# Side-chain choices in a minibinder against a DGQHR domain-containing protein

The target is a DGQHR domain-containing protein from Bacilli, or possibly one domain of it.

Target sequence: MLSLHDIFEIKQTNNNNYIAYFSKIKSKELIKYAQTIRLHESETAVQRFLDENRAENIAKYFEKEDAIFPTPIILSLNTDLMVDYNHKERTMIIENDENLLNDIDLPFSIIDGQHRVEGMKLFYERNHYSEKNIDIPIIIYLDADQVTSANIFVTINANQRPVDKSIIYELFGIMYNDSDIYTVQSFANQVVKLLNESELSPFKDSIRLLGRKVNGKEFISQGTIAKKIVERISTENNIIDDNLNLEKGIKLKPLKGKVFREYFKENRPDLVAKIIVNFFKAFSEVFNDIWNGENLITKKAIGFSGLMKLLDVIHEQENDLSYQHMNEIFHIMKKNNIDIESIFINKGSSESVANQIGKELIRIYKSLISH

Starting minibinder sequence: MEERLKELVRRVNAGELTVEEYWRAVDEMDEEVARAVPDPEESREARKKFRRMAMLIFLLLDF

Predicted structure:
Amino acid sequence: MLSLHDIFEIKQTNNNNYIAYFSKIKSKELIKYAQTIRLHESETAVQRFLDENRAENIAKYFEKEDAIFPTPIILSLNTDLMVDYNHKERTMIIENDENLLNDIDLPFSIIDGQHRVEGMKLFYERNHYSEKNIDIPIIIYLDADQVTSANIFVTINANQRPVDKSIIYELFGIMYNDSDIYTVQSFANQVVKLLNESELSPFKDSIRLLGRKVNGKEFISQGTIAKKIVERISTENNIIDDNLNLEKGIKLKPLKGKVFREYFKENRPDLVAKIIVNFFKAFSEVFNDIWNGENLITKKAIGFSGLMKLLDVIHEQENDLSYQHMNEIFHIMKKNNIDIESIFINKGSSESVANQIGKELIRIYKSLISH
Amino acid sequence: MEERLKELVRRVNAGELTVEEYWRAVDEMDEEVARAVPDPEESREARKKFRRMAMLIFLLLDF
């Protein structure tokens, strides 16, 4: 059984139709009593990758001796599992039979704070014998249904600004900077920096680092490019294992279709950067009007993503990844197809649009192989 | 250091060296950087900067 002490009732309506209960819970108890959303049930690969990084960063933060969590976790309690609430003693007793934990019906569902609880769970999974057990502030609503929970969530988050993804990648790289160890993320970050600095790169001085425009010609973020490099090394489900195995010197398992994975295993960000430079330099020169078109999505995230899908196929099909060979491929594509520009006239920003761009470019490229 | 790396790139482009020989020469130059900077922490930072320069110059190769 869980005992919560020092309960404060918070009444925010004139008629007491809705009462919140403020309390605290030990971190070891919180992870046992609160139901989290399964990560594999996330909507997209992008969202799953971002969710894993948030949990990872929180787990690392939780390791710190001086870690604090000033924002309460917002919970909904199933009152069928509330054994007792003593209003005068300000004490709440919550049932959690050890056998019920195996049935997945936990007393609390999380309205807000999902990734903080996931981060704590990840910490305890990695540090099973840790004595760390700190007070976490909580707010409890009784039997909040799905609509009420959604309204509370939206109200809390209505004016928050999203964190720029480039900051996440740079921070993760800083965490490993003082060792000779590299990660999937720090490797991708090195490639991005090479693309931004190389004299031959179409991305030279054009990548937003740390979310900033320094010289006014930045057209794509570090986070966008790094994400597409990471996707060609690993999967969202394997990134943590790959990083841990690399740190321990354990051989990484093969992953089908990850064209940059072998370069990652060999710590060759220079080769990944060279391949990307060769491809985009050739494209930008042969299709100069498409690269520089004002009403085209070529330099936007989805245009970049679509072009990278063509690069995947070229990498798989060609033994020669030189600039000269890329240039020859694009000249043949241009000569044999006058409507390539239309591929980059696009009205959406979703990954399904990037897939359509890639699919059409690949169709054109593969028509050349049959000859 | 930069001029030496550019000369190595010229020789690779001319077919006089392989890519593997480029990186072997970079490893030798890296050891020179380590010997030239006696403080261990300053040495580590100097070697990181050198390796980054070597990667950037590597991207000038004709392949």

Every structure here, and every gain, loss or lack of change, is estimated by computation rather than measured.

## The C-terminal end of helix 3 and the tail

The starting sequence is the first working design. Its Leu59, in helix 3, rests against the target's Ala273 and Lys274, and its backbone forms a hydrogen bond with that lysine. What does changing leucine 59 to aspartate do?

Result: The modelled interface deteriorates severely, and the mutant cannot be placed on the target with confidence. A neighbouring lysine might seem to invite an acid, but leucine probably lies along the hydrocarbon part of that side chain, where a carboxylate would shed water with little compensation. Leu59 stays.

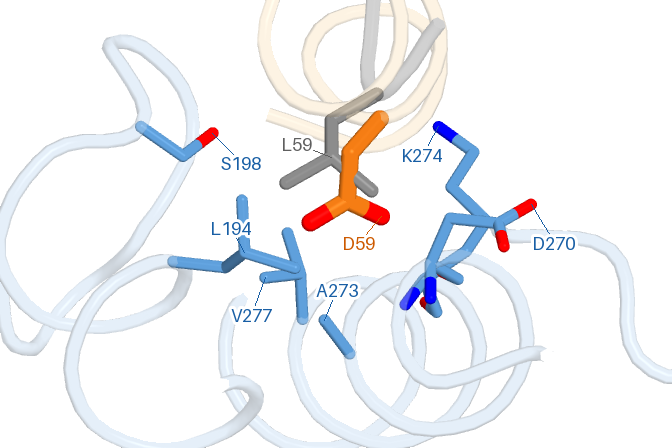
Leucine 59 to aspartate, overlaid on the earlier design's pose near target Ala273 and Lys274, with the old side chain gray, the new one orange and target residues blue. Each close-up shows one of several predicted models, with close polar atoms joined by dashes; the description keeps to bonds found in a majority of the models.

Next along the helix, the binder's Leu60 touches Leu200 in a target loop. How does replacing leucine 60 with the larger tyrosine affect the design?

Result: The mutant is a better predicted binder and becomes the working design. Tyr60 has the same partner, target Leu200, so the gain may come from a broad ring covering that nonpolar side chain more fully.

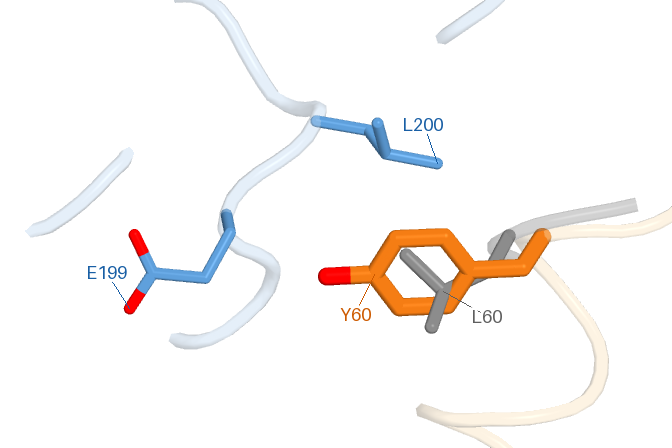
Leucine 60 to tyrosine, with target Glu199 and Leu200.

Asp62, in the short tail after the binder's helix 3, has no consistent contact with the target. Does a change from aspartate 62 to serine matter?

Result: It is expected to hurt greatly, leaving no reliable binding arrangement, and Asp62 is retained. The contacts do not explain this. The aspartate might help shape the tail or contribute a useful charge at a distance.

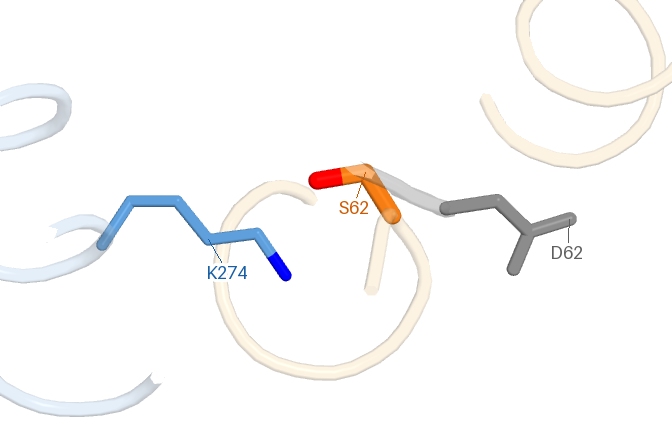
Aspartate 62 to serine, overlaid on the earlier design's pose, with target Lys274.

Methionine is nonpolar like leucine, but longer and unbranched. At the binder position that meets target Ala273 and Lys274, what follows from changing leucine 59 to methionine?

Result: The modelled interface deteriorates, so the working design keeps leucine. Met59 preserves the original contacts, including the backbone hydrogen bond, and also reaches target Ser198 and Val277. Touching more residues need not mean fitting better: leucine's compact shape may suit the space, and it has less flexibility to lose on binding.

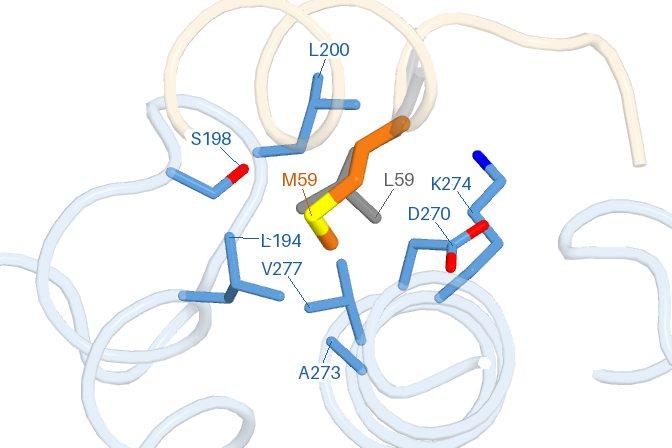
Leucine 59 to methionine, among target residues including Ser198, Ala273, Lys274 and Val277.

The ring of the binder's Phe58 lies against Asp270 and Leu271 on a target helix. With an acidic neighbour and a nonpolar one, how does phenylalanine 58 to glutamine fare?

Result: This mutant is expected to be a much weaker binder, and its position on the target becomes uncertain. Glutamine could in principle hydrogen-bond to the aspartate, but the ring's broad nonpolar surface appears to matter more. Phe58 remains.

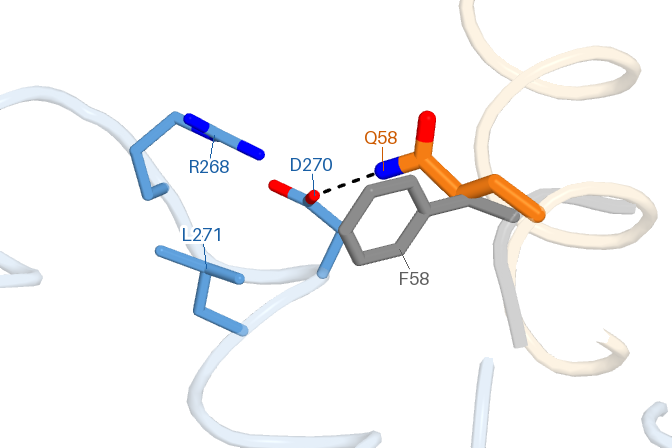
Phenylalanine 58 to glutamine, with target Arg268, Asp270 and Leu271.

The binder's Leu59 still sits against target Ala273 and Lys274. What happens when an aromatic ring goes there, with leucine 59 to tyrosine?

Result: The replacement is expected to hurt badly and is dropped. No dependable model of the complex emerges, plausibly because the ring is too bulky. Together with aspartate and methionine, tyrosine suggests that this site selects for shape as well as nonpolar character.

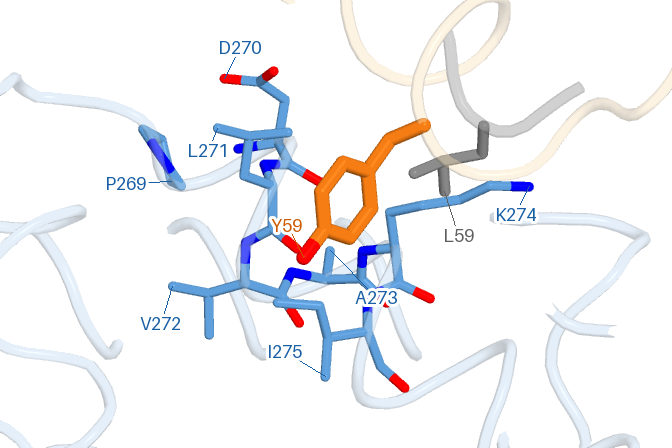
Leucine 59 to tyrosine, overlaid on the earlier design's pose beside the target stretch from Pro269 to Ile275.

## Helix 3 and the surface around target Leu194

The binder's Arg52 forms a salt bridge with target Glu197, while also lying close to the positive charge of target Lys193. What is the effect of changing arginine 52 to phenylalanine?

Result: The modelled interface improves greatly, and Phe52 joins Tyr60 in the working design. The ring settles against target Lys193, Leu194 and Glu197. It probably both relieves charge repulsion and covers a nonpolar patch made of the leucine and the stems of its charged neighbours. The gain comes even though binder Arg44 loses contact with target Asp178, and binder Met55 with target Pro269.

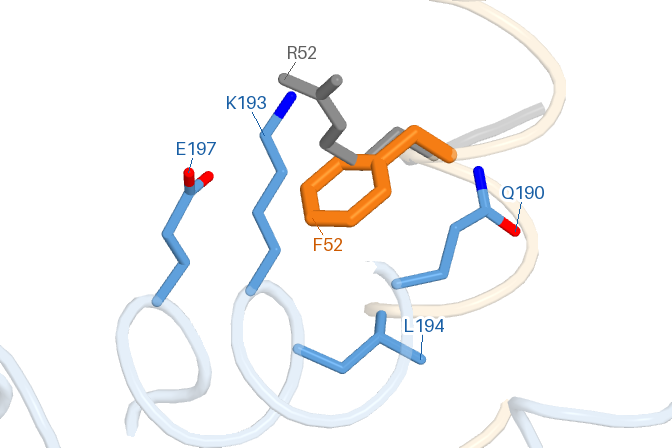
Arginine 52 to phenylalanine, with target Gln190, Lys193, Leu194 and Glu197.

Binder Phe52 now spans target Lys193, Leu194 and Glu197. How does a smaller nonpolar side chain compare, in phenylalanine 52 to leucine?

Result: The mutant is a poorer predicted binder and is set aside. Leu52 reaches only target Lys193, although binder Met55 picks up target Gln190. Leucine seems too small to cover the patch as the ring does.

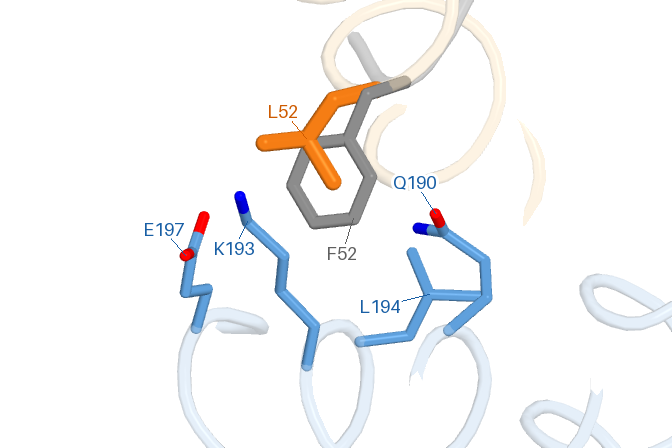
Phenylalanine 52 to leucine, beside target Gln190, Lys193, Leu194 and Glu197.

The target residues beneath binder Phe52 include both the positive Lys193 and the negative Glu197. What does an acid do here, with phenylalanine 52 to aspartate?

Result: A weaker binder is expected, so Phe52 stays. Asp52 hydrogen-bonds to target Gln190, which binder Met55 also touches in this mutant, but the ring's packing is gone. The series suggests that broad nonpolar coverage serves this position better than a charge of either sign.

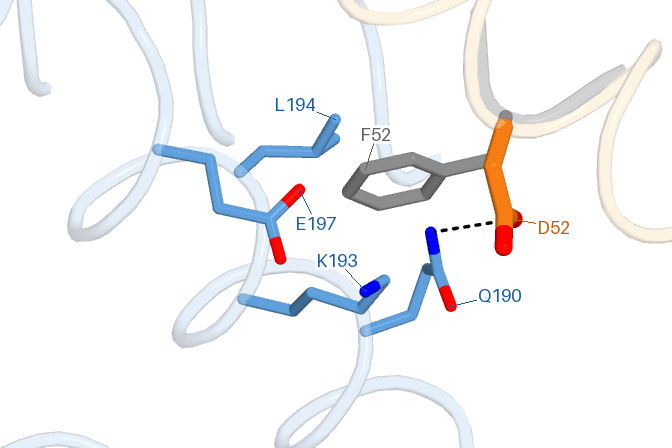
Phenylalanine 52 to aspartate, shown with target Gln190, Lys193, Leu194 and Glu197.

About one helical turn along, the binder's Met55 contacts target Leu194 and Asp270. What comes of changing methionine 55 to phenylalanine?

Result: The modelled interface deteriorates sharply, and methionine is kept. Phe55 touches the same target residues plus Pro269, so the contacts alone do not account for the decline. A rigid ring may sit awkwardly in a space to which methionine can adapt.

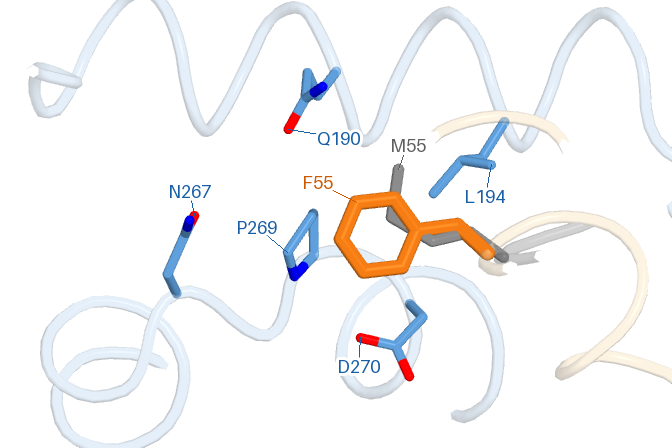
Methionine 55 to phenylalanine, among target residues including Leu194, Pro269 and Asp270.

The binder's Leu56 nestles against target Leu194, Glu197 and Ser198. Does leucine 56 to methionine shift the prediction?

Result: It is expected to hurt, and Leu56 remains in the working design. Met56 has the same partners, which leaves the cause unclear. As at position 59, the branched, less flexible leucine may simply fit more snugly.

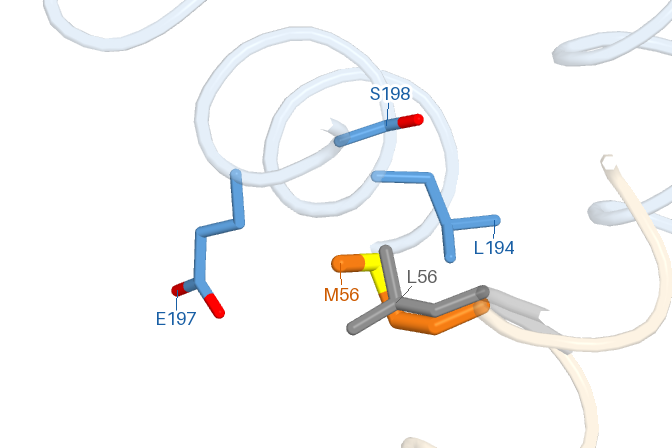
Leucine 56 to methionine, with target Leu194, Glu197 and Ser198.

## The tail and the contact with target Leu200

In the binder's tail, Leu61 engages the target only through a hydrogen bond from its backbone to Lys274. What happens on shortening the side chain, from leucine 61 to valine?

Result: The mutant is expected to be a stronger binder, and Val61 is carried forward with Phe52 and Tyr60. The backbone hydrogen bond persists, and no new contact explains the gain. Valine branches close to the main chain and might favor a suitable tail conformation.

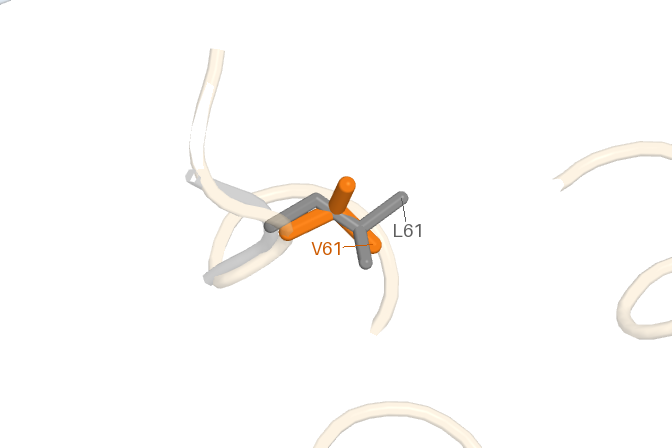
Leucine 61 to valine, with no target residue near enough to be drawn.

The binder's Tyr60 leans on target Leu200. How does the design respond to losing that side chain, with tyrosine 60 to glycine?

Result: The modelled interface deteriorates, and tyrosine stays. Gly60 only grazes target Leu200. Binder Phe58 and Phe63 also lose touch with target Leu271, while binder Leu59 gains target Asp270. This fits the idea that covering Leu200 matters, and glycine may additionally loosen the end of the helix and shift its neighbours.

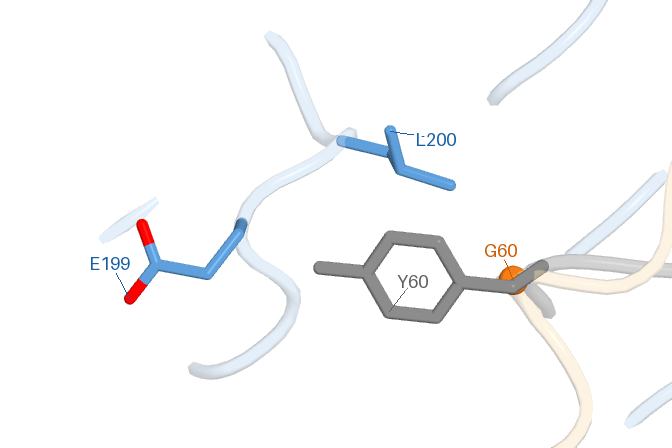
Tyrosine 60 to glycine, beside target Glu199 and Leu200.

The binder's terminal Phe63 rests on target Leu271 and Lys274, and its backbone hydrogen-bonds to target Asn278 and to the backbone of target Tyr323. What does phenylalanine 63 to glycine do?

Result: Predicted binding is about the same, and the working design keeps Phe63. Gly63 retains only the backbone hydrogen bond to target Asn278. The lost contacts apparently add little overall, perhaps because a chain end is mobile and costly to hold in place.

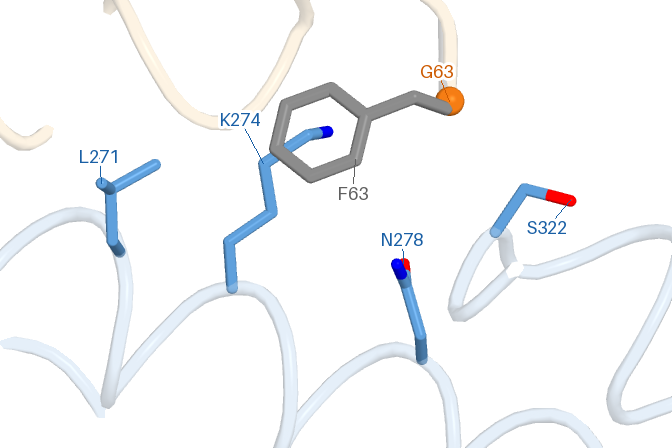
Phenylalanine 63 to glycine, with target Leu271, Lys274, Asn278 and Ser322.

## Helix 3 near target Asp178 and Pro269

Arg44 lies earlier in the binder's helix 3 and has no persistent target partner in the working design. Does arginine 44 to lysine, which keeps the charge, make a difference?

Result: The modelled interface is neither clearly better nor worse, and the replacement is not adopted. Lys44 does lie against target Asp178 and forms a salt bridge with it. Such a pair, if exposed, may gain little over the interactions each charge already has with water.

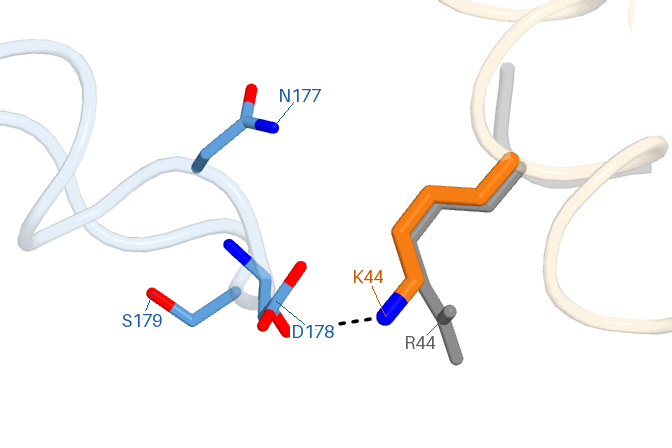
Arginine 44 to lysine, with target Asn177, Asp178 and Ser179.

In the current working design, binder Met55 touches target Leu194, Pro269 and Asp270. How does a ring bearing a hydroxyl fare there, with methionine 55 to tyrosine?

Result: This is a poorer predicted binder, so Met55 is retained. Tyr55 keeps those contacts and adds a hydrogen bond to the backbone of target Asn267. Both aromatic replacements at this position fall short of methionine, which suggests a cost in bulk or rigidity that the hydrogen bond does not repay.

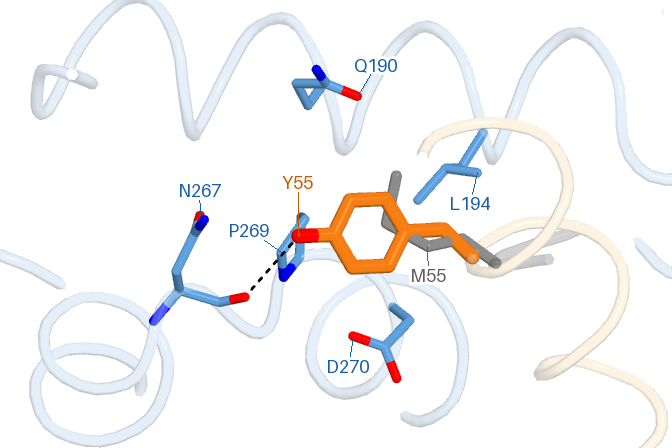
Methionine 55 to tyrosine, among target residues including Leu194, Asn267, Pro269 and Asp270.

## The whole interface

The best design of the series combines arginine 52 to phenylalanine, leucine 60 to tyrosine and leucine 61 to valine. It is expected to be a much stronger binder than the starting design, and its interface is modelled with confidence.

Its sequence: MEERLKELVRRVNAGELTVEEYWRAVDEMDEEVARAVPDPEESREARKKFRFMAMLIFLYVDF

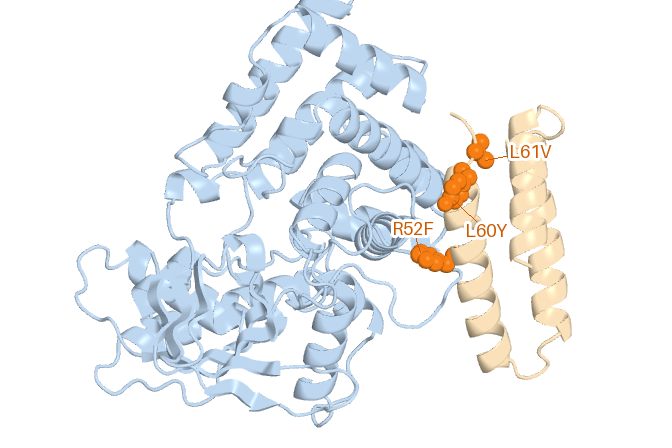
The whole final complex, with the target pale blue, the binder pale orange and the changed side chains, Phe52, Tyr60 and Val61, as orange spheres.

Against this target, the predictions favor a largely nonpolar face on binder helix 3, with each side chain matched to its site. Aromatic rings are preferred at binder position 52, across target Lys193, Leu194 and Glu197; at 58, against target Asp270 and Leu271; and at 60, over target Leu200. Between them, the models favor flexible methionine at 55 and leucine at 56, both on target Leu194, and leucine at 59, against target Ala273 and Lys274. Trp23 in binder helix 2 also contacts target Arg268 and Asp270, although no mutant tests it.

In the binder's tail, the predictions favor valine over leucine at 61 and aspartate over serine at 62, even though neither side chain has a steady target partner. Position 63 tolerates glycine, and position 44 in the helix accepts arginine or lysine. The choices to avoid in the binder, by these predictions, are a charge or a smaller side chain at 52, a ring at 55, methionine at 56, glutamine at 58, an acidic, longer or bulkier residue at 59, and glycine at 60. Although this target surface carries many charges, the models reward well-fitted nonpolar packing more than an added salt bridge or hydrogen bond.